A protein surface made of helices beside a strand poses a mixed chemical problem. A binder must cover nonpolar side chains with shapes that fit, while leaving charges and backbone polar groups either paired or in water. Here that surface belongs to a YbaB/EbfC DNA-binding family protein from Mycobacterium, and the binder is a 78-residue miniprotein.

Target sequence: MTDDDSADLVGLANLLDRVAGEARSEGGLVEVKVDSRGRVTDVWLDDRVSRVPADQLAEAIAEVCGAAFNDRLDRLAEVISDYDRTHGLANGVLDHLHAAVDRLR

Starting binder: MKDDKLDYEIEKDSVSFEVGGFRIRLSKKFFQNKEFPDSDKPIELEPAEPFTAKELQKAYKEIIKSQEKILEEIEKEQ

Computed backbone of the complex, before any changes:
Amino acid sequence: MTDDDSADLVGLANLLDRVAGEARSEGGLVEVKVDSRGRVTDVWLDDRVSRVPADQLAEAIAEVCGAAFNDRLDRLAEVISDYDRTHGLANGVLDHLHAAVDRLR
Amino acid sequence: MKDDKLDYEIEKDSVSFEVGGFRIRLSKKFFQNKEFPDSDKPIELEPAEPFTAKELQKAYKEIIKSQEKILEEIEKEQ
């Protein structure tokens, strides 16, 4: 990168900072939300979870947390691609950013 | 809540909690915005049989409430 386009990327960083993720388990018994930093902000459990063996419930919660985090990563990739289409990122920056998101998977 | 009843221990790859009668183990990655946990670390529940969704949800909310403090402690040990 011979030219400093970093100031143009401040707008992208602000957009990425607003991205959140969410996911639900297959029966809708567990829902998890994560914020723009990937931190879990809410765990919701349907009353029916008391009928689920504890080991299975713990695994389901962990899987939904991972799915919520991956939902956030998918949305980050979308924001990056949309930004490139709208503003035109410098050569190789789009691929670099997508690779960075893929490394978080 | 001023209750210091969130008992936890930071382990090599995880944090183990005793909260609300539950034993919960979460990967350090839960706090570090990284790959989520290995499913071989289940919730151990006490009392064993009936629990309510609200009780378990409350236990997770207590963990969430402390997550910044826990992250700071994890980073101190690295």

All structures and binding outcomes here come from computation, not measurement. Each variant is built on, and compared with, the best design so far, called the incumbent.

## Variant 1: L56V

What does a shorter side chain, L56V, do in the binder's second helix?

Prediction: Binding is reduced. The leucine rests against target L45 and L57. Valine may not reach them, though the variant has no reliable pose to show this.

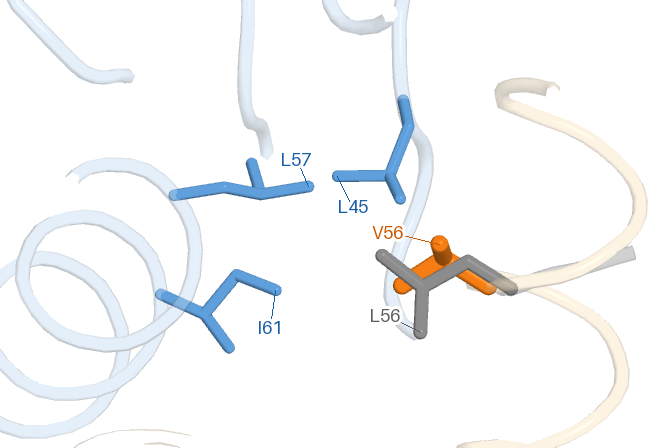
L56V near target L45, L57 and I61, with the old side chain gray, the new one orange and target residues blue. In every panel, a dashed line is a polar contact in that particular model; the text follows the consensus of the predictions, so the two can differ.

## Variant 2: L45E

How does the binder's fourth strand take a negative charge, L45E?

Prediction: The mutation reduces binding. Binder L45 only grazes target A54, and the variant cannot be placed with confidence, so the contacts leave the loss unexplained.

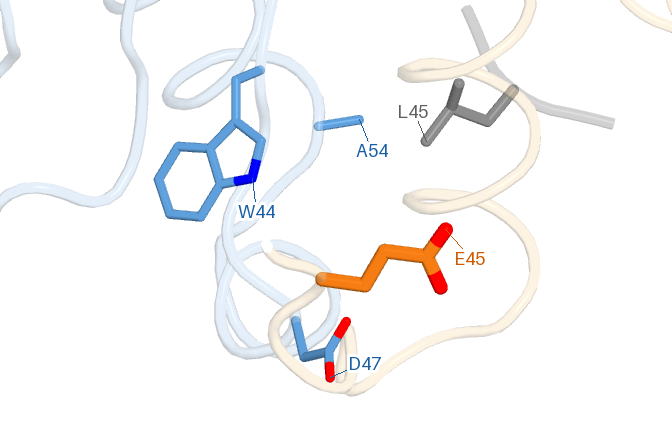
L45E laid onto the incumbent's pose, with target W44, D47 and A54.

## Variant 3: I43K

What about a positive charge on the same strand, I43K?

Prediction: Binding is greatly reduced. The isoleucine lies against target I61. The variant's pose is uncertain, but a charge is probably costly beside this nonpolar side chain.

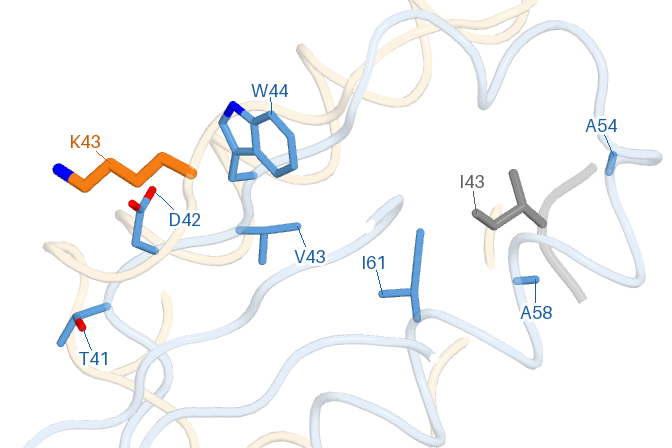
I43K laid onto the incumbent's pose, with target residues including V43, A58 and I61.

## Variant 4: K61N

What follows when K61N removes a charge from the binder's second helix?

Prediction: Reduced binding follows. The lysine lightly touches target D42 and V43. Asparagine may forfeit an attraction to the aspartate, although no dependable pose confirms it.

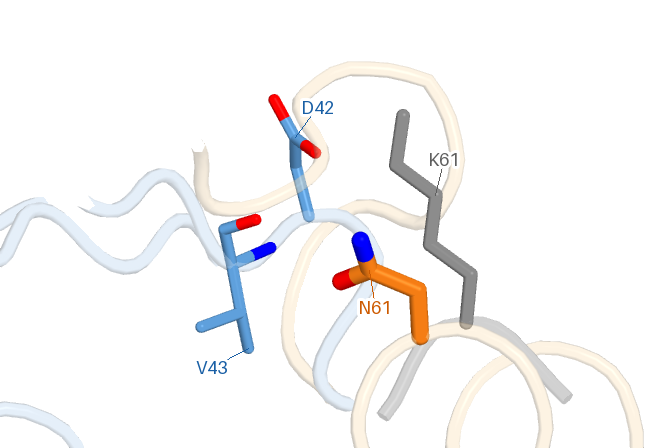
K61N laid onto the incumbent's pose, with target D42 and V43.

## Variant 5: L45V

How does L45V, smaller but still nonpolar, fare in the binder's fourth strand?

Prediction: Binding is reduced. Leucine's faint contact with target A54 explains little, and the new pose is unreliable. Since valine and glutamate both lose ground, leucine's shape may matter along with its nonpolar character.

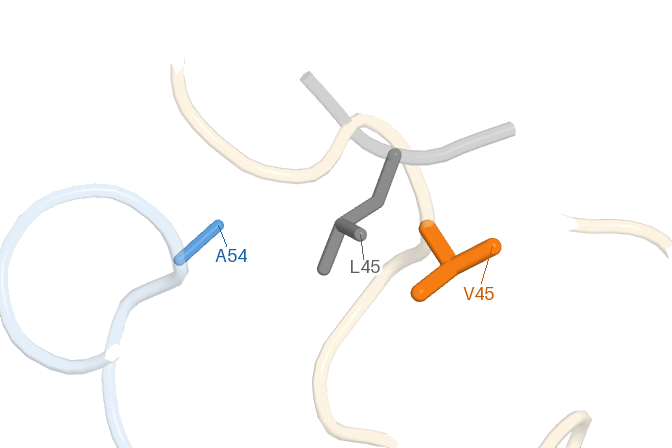
L45V beside target A54.

## Variant 6: E35P

What happens when E35P puts proline in a binder loop?

Prediction: Binding is improved, and this variant becomes the incumbent. Glutamate only brushes target R105, whereas proline sits against target F69. Its ring plausibly offers the aromatic side chain a nonpolar partner while stiffening the loop.

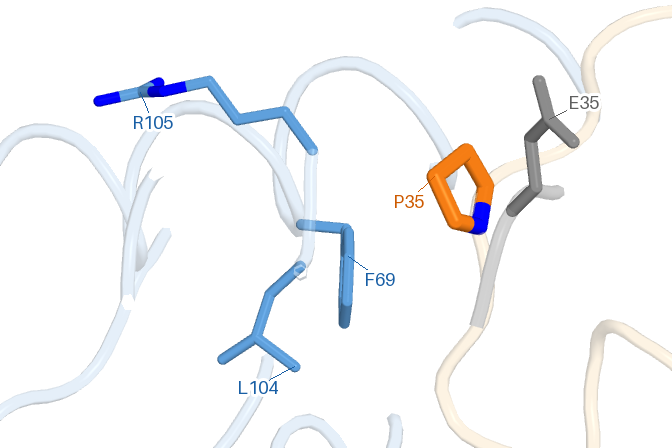
E35P with target F69, L104 and R105.

## Variant 7: Y60F

Does removing one hydroxyl from the binder's second helix, Y60F, matter?

Prediction: Binding is greatly improved, and Y60F is carried forward. Both rings contact target V43 and I61, so the likely benefit is that no polar hydroxyl has to sit in this nonpolar patch.

Elsewhere, binder P35 gains contact with target R105, while binder L45 and L56 lose target A54 and L57, respectively. A salt bridge that the incumbent makes from binder K61 to target D42 also goes.

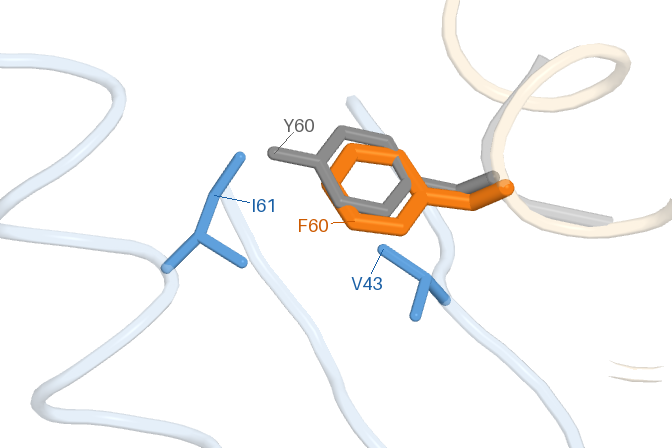
Y60F with target V43 and I61.

## Variant 8: I64M

One helical turn along, what does the more flexible side chain of I64M do?

Prediction: Binding is essentially unchanged, so the incumbent stays. Isoleucine meets target V40, T41 and D42, while methionine keeps only V40, suggesting some latitude in shape here.

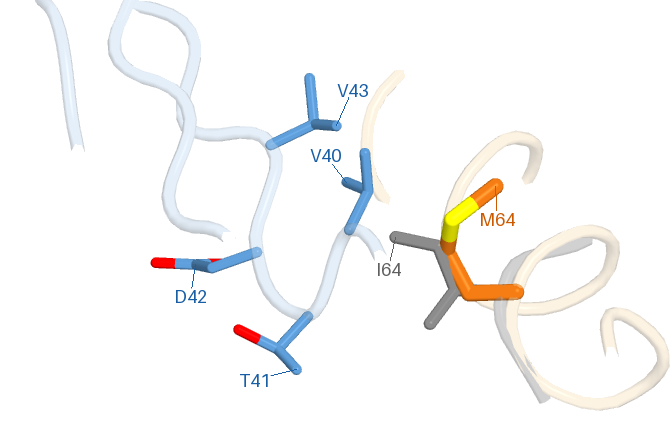
I64M with target V40, T41, D42 and V43.

## Variant 9: I43Y

How does an aromatic ring, I43Y, suit the binder's fourth strand?

Prediction: It sharply reduces binding. In the incumbent, isoleucine nestles against A58, I61 and A62 on a target helix. Tyrosine meets A62 and C65 instead, and is probably too bulky or too polar for the original spot.

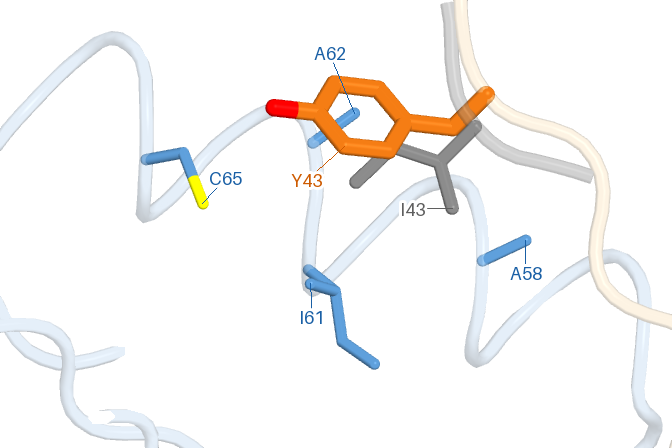
I43Y with target A58, I61, A62 and C65.

## Variant 10: Q67R

What does Q67R do, late in the binder's second helix?

Prediction: Binding stays about the same, and the mutation is not kept. Like glutamine, arginine hydrogen-bonds to the backbone of target V40. It also lies against target R39, where repulsion may cancel the added packing. Binder F30 loses contact with target C65, as does binder P35 with target R105.

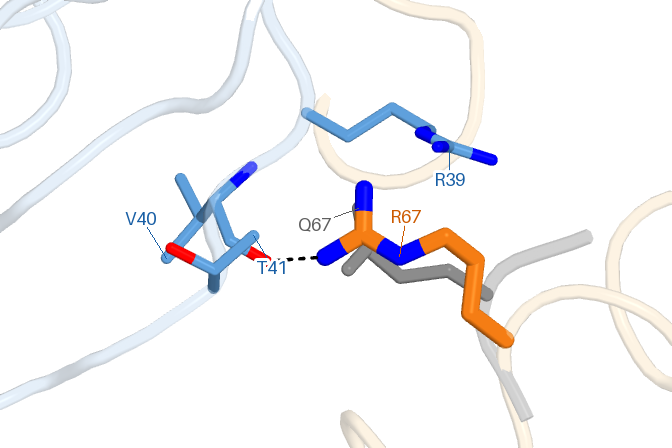
Q67R with target R39, V40 and T41.

## Variant 11: K34V

What comes of making a binder loop residue nonpolar with K34V?

Prediction: Binding is practically unchanged, and lysine stays. It only skims target F69, and valine likewise skims F69 and L104. Neither seems engaged enough to matter.

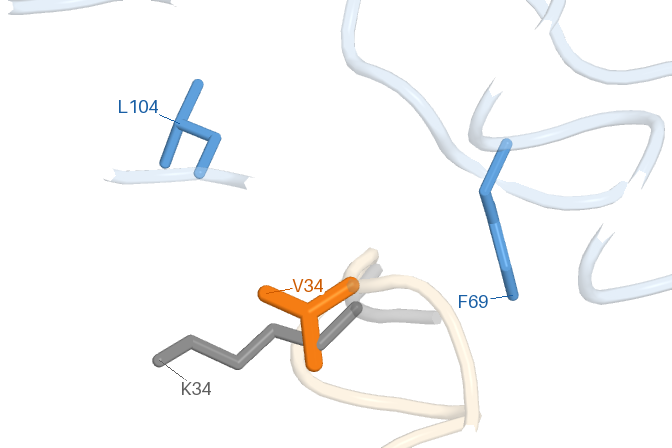
K34V with target F69 and L104.

## Variant 12: Q57K+Q67R

How do two added positive charges, Q57K+Q67R, fare on the binder's second helix?

Prediction: Together they greatly reduce binding. At binder position 57, lysine still touches target W44 but lacks glutamine's hydrogen bond to the backbone of target L45. Binder R67 sits by the like-charged target R39, now without its bond to the V40 backbone, and binder I64 also loses V40.

Since Q67R alone makes little difference, Q57K is implicated, by itself or in combination. Losing both backbone hydrogen bonds is a plausible cause.

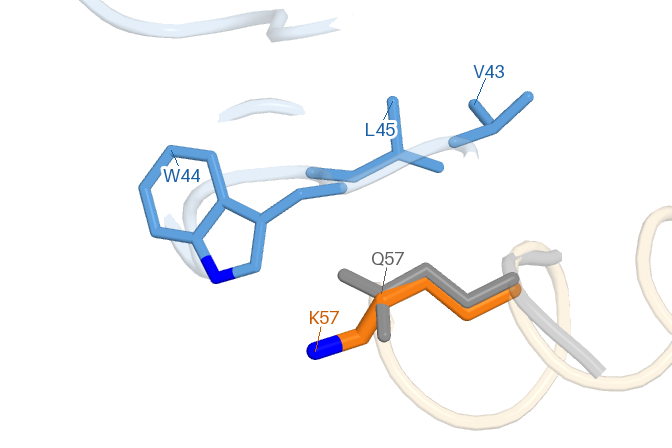
Q57K with target V43, W44 and L45.

## Variant 13: N33G+A48P

What is the effect of two binder loop mutations, N33G+A48P?

Prediction: The pair improves binding, and both join the incumbent. Binder N33 rests on target G38 and R39, whereas glycine only brushes these and R37. Binder position 48 has no steady target contact before or after. The contacts do not explain the gain. Loop shape may be responsible, but neither mutation can be credited alone.

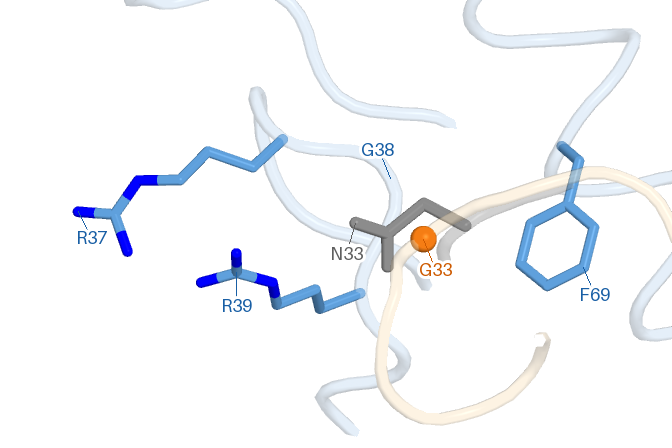
N33G with target R37, G38, R39 and F69.

## Variant 14: A53N

What does an amide, A53N, do early in the binder's second helix?

Prediction: Binding is about unchanged, so alanine remains. Asparagine keeps alanine's contacts with target L45 and D47, adds D46 and hydrogen-bonds to the L45 backbone. That bond may only repay the cost of taking the amide out of water.

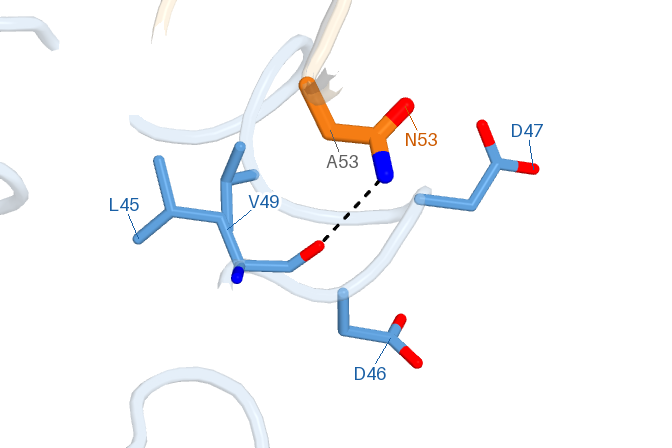
A53N with target L45, D46, D47 and V49.

## Variant 15: F51S

What happens when F51S takes an aromatic ring out of a binder loop?

Prediction: Binding hardly changes, and the incumbent stands. Phenylalanine covers target V49 and S50, while serine just reaches S50. Binder A53 and Q57 lose their packing against target L45, and binder L45 gains target A58. The ring appears dispensable.

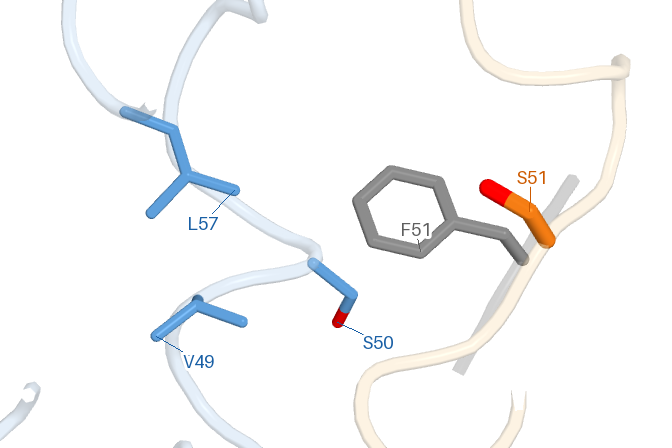
F51S with target V49, S50 and L57.

## Variant 16: S66N

Does a polar exchange in the binder's second helix, S66N, make a difference?

Prediction: Binding is effectively unchanged, and serine is retained. Neither residue has a lasting target contact. New contacts from binder P35 to target N70 and from binder Q67 to target R39 bring no evident benefit.

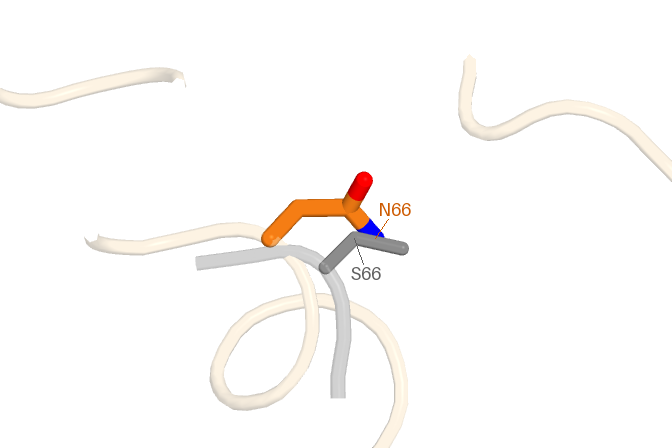
S66N, with no target residue close enough to draw.

## Variant 17: F51K

What if the loop phenylalanine becomes lysine, F51K?

Prediction: Binding is reduced. Lysine gives up target V49 and only grazes S50. Binder Q57 loses its packing against target L45, and binder L45 gains target A58. Serine causes the same changes without penalty, so lysine's charge or length is a likelier cause than the missing ring.

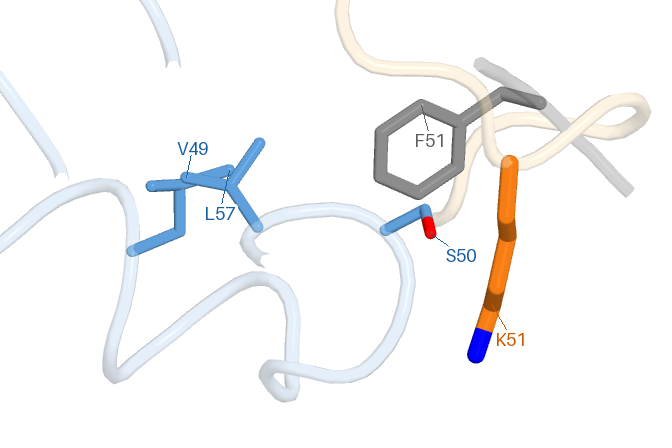
F51K with target V49, S50 and L57.

## Variant 18: I43E

How does the binder's fourth strand respond to the acidic mutation I43E?

Prediction: The result is reduced binding. Of isoleucine's target partners A58, I61 and A62, glutamate keeps only A62, though binder L45 picks up A58. Taken with lysine and tyrosine, this suggests that the patch prefers a compact nonpolar side chain.

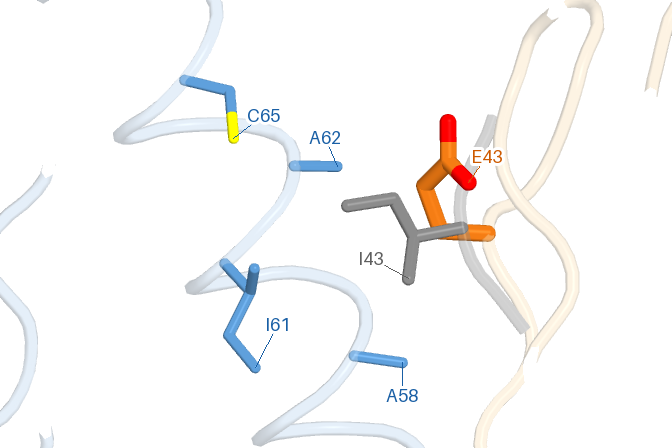
I43E with target A58, I61, A62 and C65.

## Variant 19: L45E

What does L45E do when made on the present incumbent?

Prediction: Binding is greatly reduced. Binder L45 now lies against target L57, whereas glutamate finds no steady partner. Binder I43 loses target I61 and A62, binder P42 gains target A58 and I61, and binder Q57 loses its packing against target L45. The strand seems to shift, perhaps to keep the charge in water.

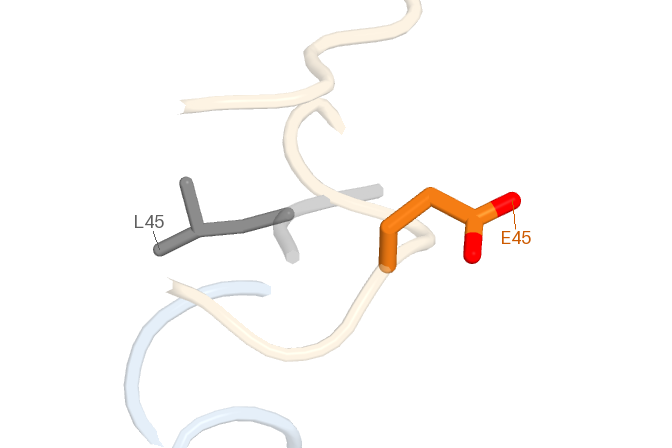
L45E with the old binder laid onto the new pose and no target residue close enough to draw.

## The resulting design

The best design carries N33G+E35P+A48P+Y60F. Its predicted binding is greatly improved over the start, and its interface is modelled with confidence.

Final binder: MKDDKLDYEIEKDSVSFEVGGFRIRLSKKFFQGKPFPDSDKPIELEPPEPFTAKELQKAFKEIIKSQEKILEEIEKEQ

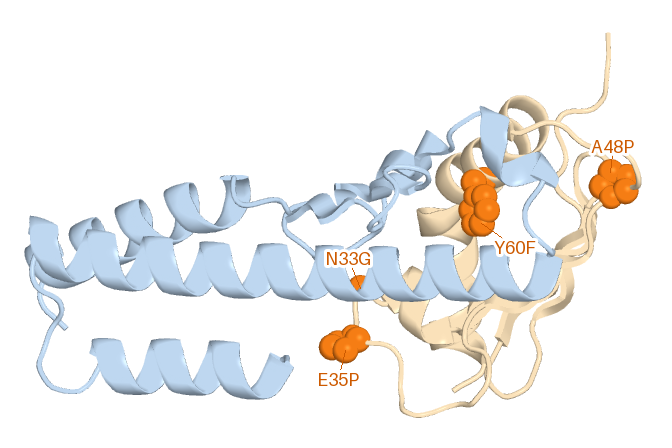
The final complex, with the target pale blue, the binder pale orange and side chains that differ from the start as orange spheres.

## What this target wants

The predictions favor a nonpolar center. Binder F60 covers target V43 and I61, where phenylalanine does much better than tyrosine. Aliphatic I43 and L45 on the binder meet the target helix between L57 and A62, and binder L56, preferred over valine, meets target L45. Binder F30 and I64 cover target V40, with methionine tolerated at 64. In the binder's loops, F36 lies against target A62, C65 and F69, and the predictions favor proline at 35 and the pairing of G33 with P48.

On either side of that center, binder Q57 and Q67 hydrogen-bond to the target backbone at L45 and V40. The predictions favor side chains that preserve these bonds, as the two glutamines do. They argue against charge or an aromatic ring at binder position 43, glutamate or valine at 45, lysine at 51, asparagine in place of K61, and the combination Q57K+Q67R.